# Substitutions in a Minibinder Against an Isochorismatase-like Domain-containing Protein

The target is an isochorismatase-like domain-containing protein from Nostocaceae.

Target sequence: MSEILLVVDMQNGFMPNKCRHIIPTVIKLIERFLEAGKLVEFTKFINTADSNYVKLIHWSSLIREPETSIIDELQPYIHNIFDKPYYSAFTENFSSFILINQISKIYLCGVETDSCIFKTAIDSFERGIEPVIIEDACFSAGGQQAHDAGIFLLKRNIGKNQIQMSNQILENIS

Starting minibinder sequence: MDELLNTPATQKLLRRIAREIRKFRNGEASFPEVQRRAFRAIKRYENRGEITEEQFLALIFHFRRSASEVENQ

Every structure, contact and binding outcome below was computed; none was measured.

1. Step 1 tested R64K. R64 sits in the binder's helix 3, where its side chain hydrogen-bonded to the backbone of the target's V40 and Y77 and lay against the target's Y77 and H79. The substitution was strongly disfavored by the calculation, and the starting design remained the current lead. No reliable placement was predicted for the variant, so K64 has no contacts to describe. Lysine keeps the positive charge but offers fewer hydrogen-bonding groups than arginine, which suggests that charge alone does not meet the need here.

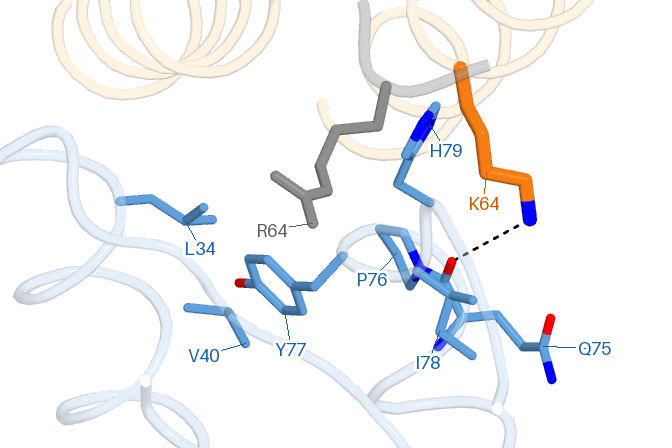
Close-up of R64K with the old side chain in gray, the new one in orange and the target's L34, V40, Q75, P76, Y77, I78 and H79 in blue. These views use one predicted model apiece and draw its polar contacts as dashes; the discussion ignores those that don't recur across predictions.

2. Step 2 tested S68A, one helical turn further along helix 3. S68 made only marginal contact with the target's H79. The substitution came out ahead in the prediction, so A68 was carried forward in a new current lead. A68 touched H79 just as lightly, while the binder's F31, on helix 2, gained packing against the target's L39. Losing a polar hydroxyl may suit this spot, but the contacts at position 68 do not explain the gain.

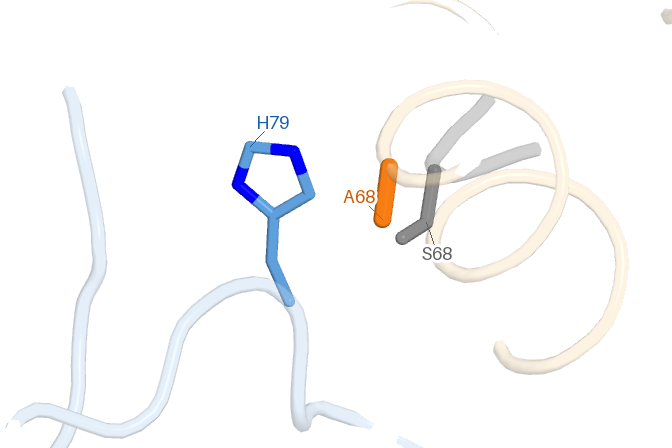
Close-up of S68A, with the target's H79.

3. Step 3 tested N47R, near the end of helix 2. N47 had no steady contact with the target. The calculation put the variant about level with the current lead, which was kept unchanged. R47 did form a salt bridge with the target's E35, as opposite charges allow. That new contact brought no clear predicted benefit, perhaps because holding a long, charged side chain in place offsets what the attraction gives.

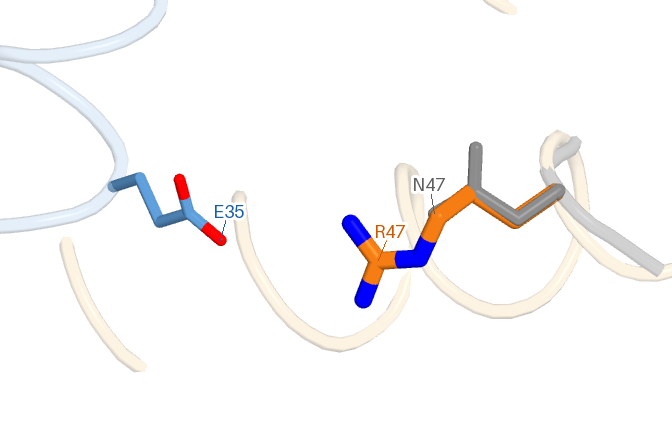
Close-up of N47R, with the target's E35.

4. Step 4 returned to helix 3 with R64L. In the current lead, R64 still hydrogen-bonded to the backbone of the target's V40 and Y77, and it packed against the target's L34, Y77 and H79. The variant ranked far worse and was not adopted. Its predicted placement could not be trusted, so nothing can be said of new contacts. Leucine can fill space but has neither a charge nor a side-chain hydrogen bond to offer, a likely reason for the large loss.

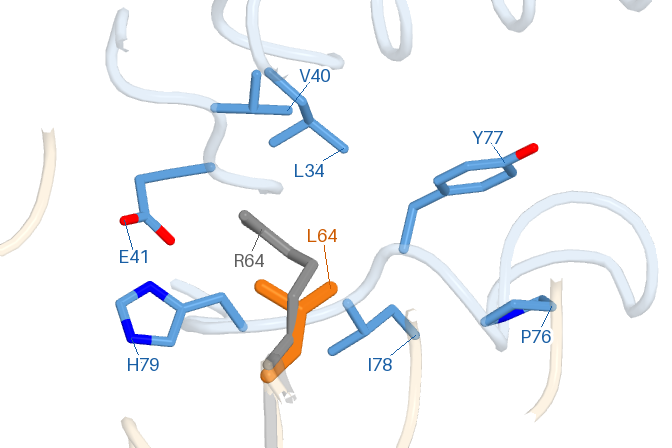
Close-up of R64L, the variant laid onto the earlier design's pose, with the target's L34, V40, E41, P76, Y77, I78 and H79.

5. Step 5 combined P32N + F61I. P32, at the start of helix 2, only grazed the target's G37 and L39; F61, on helix 3, packed against the target's P76. Together the substitutions were computed to be unfavorable, and the current lead stood. N32 now packed against L39, and I61 kept the contact with P76. Elsewhere, R40 gained packing on the target's E35 and R64 on its I78, but F31 lost L39, L57 lost Y77, and Q35 lost its hydrogen bond to the backbone of K38. Those losses may explain the result, though the two substitutions cannot be judged separately.

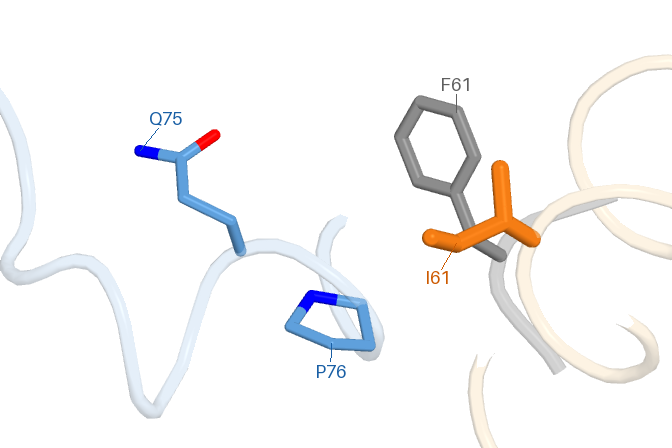
Close-up of F61I, with the target's Q75 and P76.

6. Step 6 combined F39H + F56L + F61Y. F39, on helix 2, packed against the target's E31, L34 and E35. From helix 3, F56 covered the target's E31 and F61 its P76. The trio underperformed by a wide margin in silico, leaving the current lead in place. The prediction gave no dependable arrangement of the new side chains. Two of the three changes put a more polar ring where phenylalanine had been, and the third removed a ring, so weaker nonpolar packing is a plausible cause. Which change mattered most is unknown.

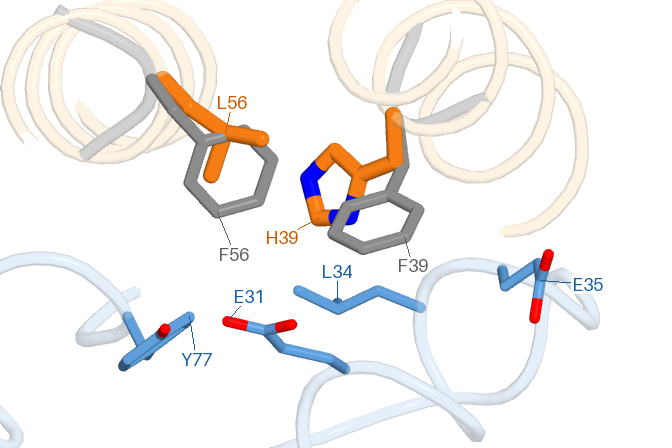
Close-up of F39H and F56L, the variant laid onto the earlier design's pose, with the target's E31, L34, E35 and Y77.

7. Step 7 combined F31N + F39I + L57I. On helix 2, F31 packed against the target's L39 and H79, and F39 against its E31, L34 and E35. On helix 3, L57 rested on the target's P76 and Y77. The combination ranked much worse, and none of it was kept. Again the variant had no well-defined predicted pose. Two aromatic rings were lost at once, one of them to a small polar side chain, which probably thinned the nonpolar contact, but the trial does not separate the three effects.

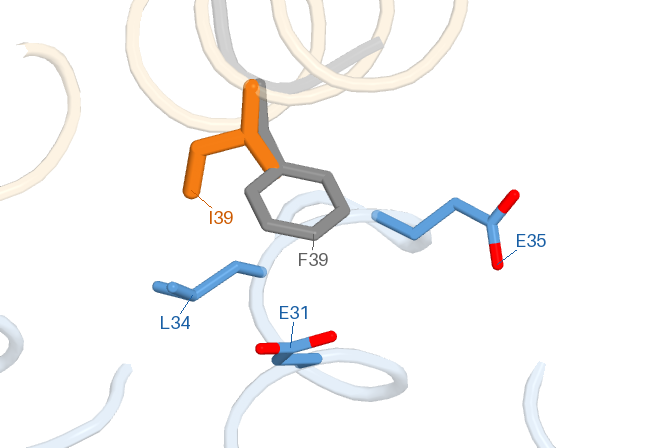
Close-up of F39I, the variant laid onto the earlier design's pose, with the target's E31, L34 and E35.

8. Step 8 tested Q35I, on helix 2. Q35 packed against the target's L34, and its side chain hydrogen-bonded to the backbone of K38. The substitution was favored by the calculation, and I35 entered the current lead. I35 kept L34 and added G37, at the cost of the hydrogen bond to K38. A68 now packed on the target's H79 and hydrogen-bonded to it through its own backbone, while R36 lost G37 and E71 came near the like-charged E41 of the target. A nonpolar side chain beside L34 is a reasonable fit, and may have made up for the lost bond.

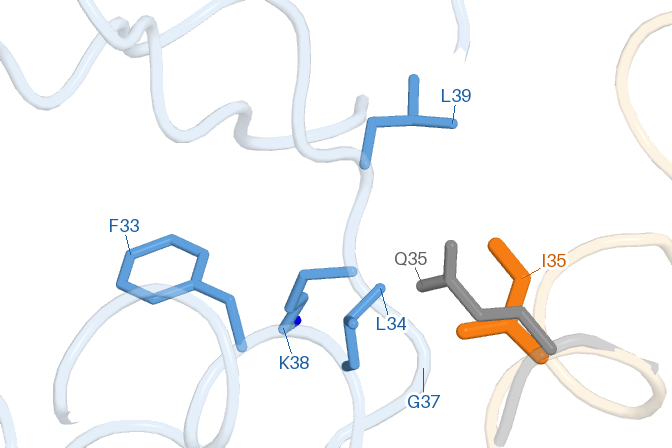
Close-up of Q35I, with the target's F33, L34, G37, K38 and L39.

9. Step 9 combined I60E + A67L, both on helix 3. I60 packed against the target's Y77, while A67 had only slight contact with H79. The pair was heavily disfavored by the calculation, and the current lead did not change. No confident contacts were predicted for either new residue. Placing a negative charge where a nonpolar side chain had met an aromatic ring is the likelier source of the damage, although A67L was not tested apart from it here.

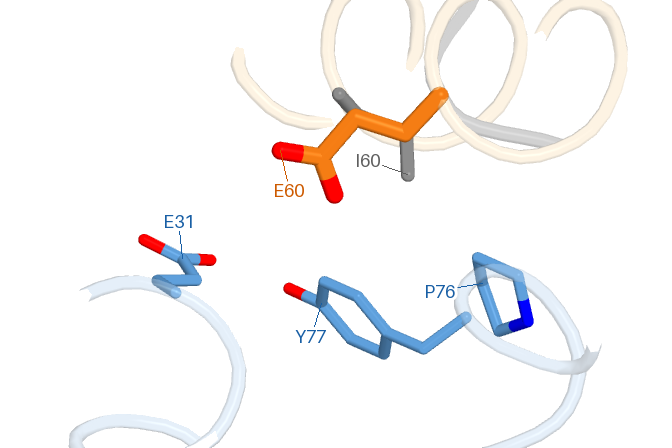
Close-up of I60E, the variant laid onto the earlier design's pose, with the target's E31, P76 and Y77.

10. Step 10 combined I35Q + F61H, the first of which restored the original residue. I35 packed against the target's L34 and G37. F61 packed against P76 and shared a backbone-to-backbone hydrogen bond with it. The pair outperformed the current lead in silico, and both were carried forward. Q35 regained the hydrogen bond to the backbone of K38 and still packed on L34. H61 kept both contacts with P76, and its side chain added a hydrogen bond to the backbone of Q75. R36 recovered G37, and E71 no longer sat close to E41; in exchange, R64 lost its packing on Y77 and A68 its backbone hydrogen bond to H79. The added polar contacts may account for the gain, but it belongs to the pair.

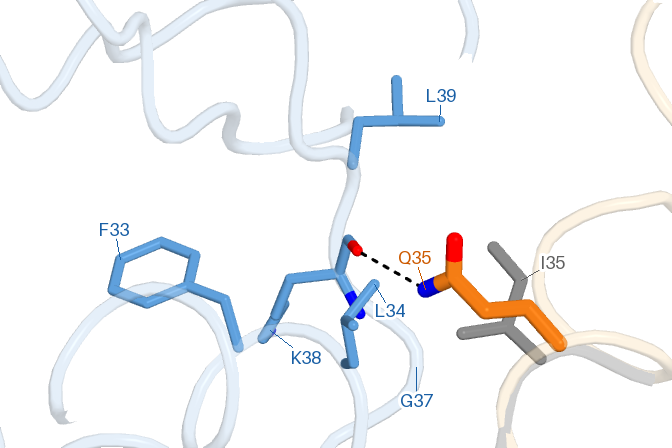
Close-up of I35Q, with the target's F33, L34, G37, K38 and L39.

11. Step 11 combined K43R + L57I. K43, on helix 2, formed a salt bridge with the target's E31, and L57, on helix 3, packed against P76 and Y77. The variant fell far behind in the prediction, and the current lead was retained. Neither new side chain had a trustworthy position. Both substitutions are conservative, preserving charge in one case and nonpolar character in the other, so the size of the loss is not readily explained. A difference in side-chain shape is one possibility.

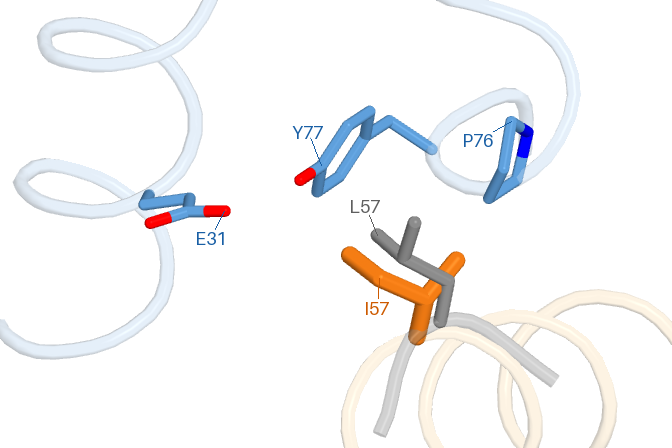
Close-up of L57I, with the target's E31, P76 and Y77.

12. Step 12 combined R36H + F56Y. R36, on helix 2, packed against the target's A36 and G37, and F56, on helix 3, against its E31. The two together were computed to be very unfavorable, so neither was adopted. The model offered no firm pose from which to read new contacts. Histidine is shorter than arginine, and tyrosine adds a polar hydroxyl to the ring; either might disturb the packing, and the trial cannot say which did.

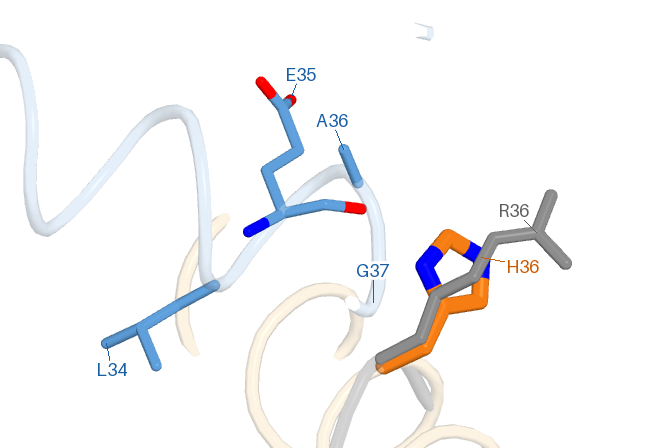
Close-up of R36H, the variant laid onto the earlier design's pose, with the target's L34, E35, A36 and G37.

13. Step 13 combined F31S + R40H, both on helix 2. F31 packed against the target's L39 and H79, and the side chain of R40 hydrogen-bonded to the backbone of E35. The variant ranked far below the current lead, which was kept. The new residues could not be placed with confidence. Serine is too small and polar to replace the nonpolar surface of phenylalanine, a probable contributor, but the share due to R40H is unresolved.

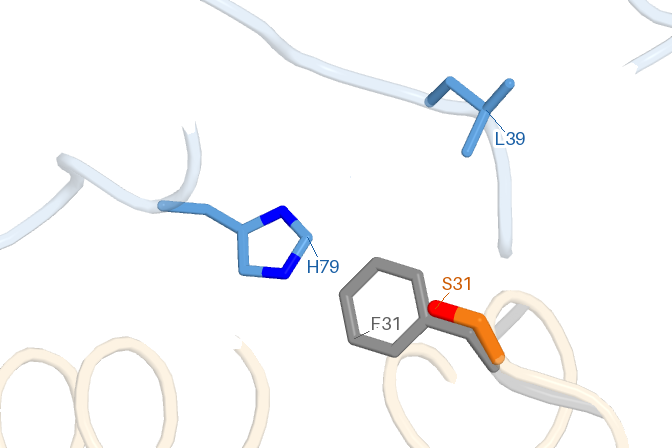
Close-up of F31S, the variant laid onto the earlier design's pose, with the target's L39 and H79.

14. Step 14 tried R64L again, now beside H61. R64 packed against the target's L34 and H79 and hydrogen-bonded to the backbone of V40 and Y77. Once more the substitution was disfavored by a large margin, and R64 stayed. This time the contacts could be read: L64 packed on Y77, I78 and H79, but both hydrogen bonds were gone, as were I60's packing on Y77 and H61's bond to the backbone of Q75. Nonpolar contact evidently did not replace the polar ones.

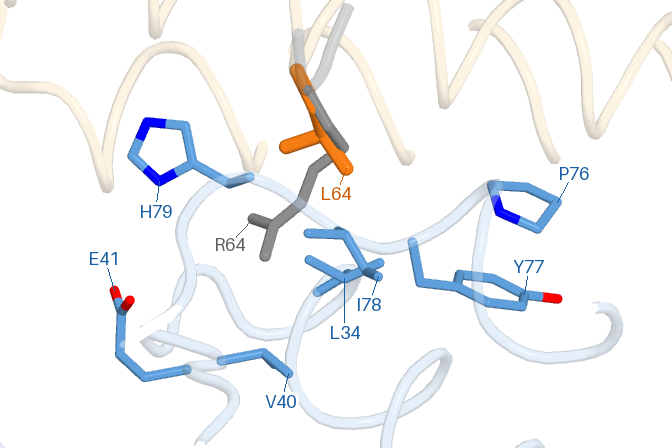
Close-up of R64L, with the target's L34, V40, E41, P76, Y77, I78 and H79.

15. Step 15 combined P32G + E46H + A67L. P32 brushed the target's G37 and L39, E46 on helix 2 had no steady contact, and A67 on helix 3 barely reached H79. The trio ranked better than the current lead, and all three were carried forward. G32 touched only G37, and lightly; H46 still met nothing, and L67 remained at the margin of H79. R40 gained packing on E35 and R64 on Y77, while R36 lost G37 and H61 its bond to Q75. These mixed changes do not clearly explain the gain, nor show which substitution produced it.

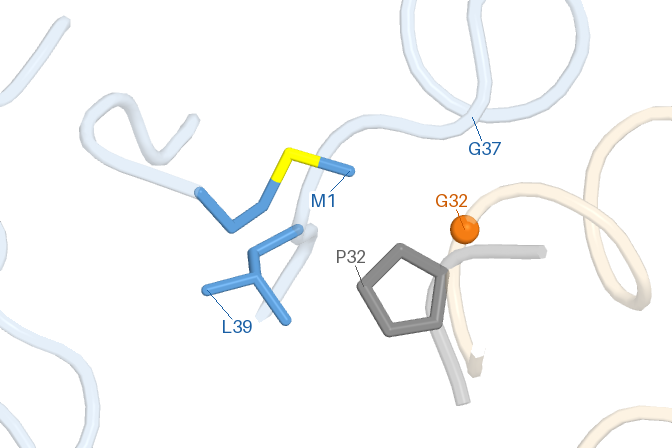
Close-up of P32G, with the target's M1, G37 and L39.

The overall best design is the lead from step 15, which carries P32G, E46H, F61H, A67L and S68A relative to the start and is predicted to be far better than it: MDELLNTPATQKLLRRIAREIRKFRNGEASFGEVQRRAFRAIKRYHNRGEITEEQFLALIHHFRRSLAEVENQ

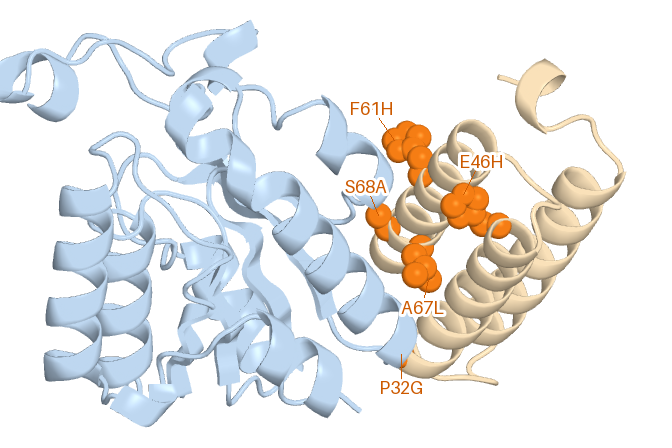
The whole final complex, with the target in pale blue, the binder in pale orange and the side chains that differ from the start as orange spheres.

What this target wants from a binder, as far as the predictions show, is a nonpolar two-helix surface pinned by a few well-placed polar contacts. The firmest lesson is at position 64. Arginine is favored there, reaching the backbone of the target's V40 and Y77; lysine and leucine, each tested alone, were both much worse.

Around it, the predictions favor keeping F31 against L39 and H79, F39 against L34 and its neighboring glutamates, F56 against E31, L57 against P76 and Y77, and I60 against Y77. Every replacement tried at these positions belonged to a losing combination, so the advice is cautious. The case against a charge at 60 is somewhat stronger, since its partner A67L later appeared in a winning set. K43, opposite E31, and R36 and R40, near the target's 35–37 stretch, also merit keeping, with the same doubt.

Some positions are more forgiving. At 35, both glutamine and isoleucine appeared in leads, and both packed on L34. At 61, histidine did well alongside I35Q, while isoleucine and tyrosine appeared only in losing combinations. Alanine is favored over serine at 68. Glycine at 32, histidine at 46 and leucine at 67 are supported only as a set.

The predictions advise against trading R64's hydrogen bonds for nonpolar contact, against replacing several packing residues at once, and against assuming that an added salt bridge helps: the one gained by N47R made no clear difference.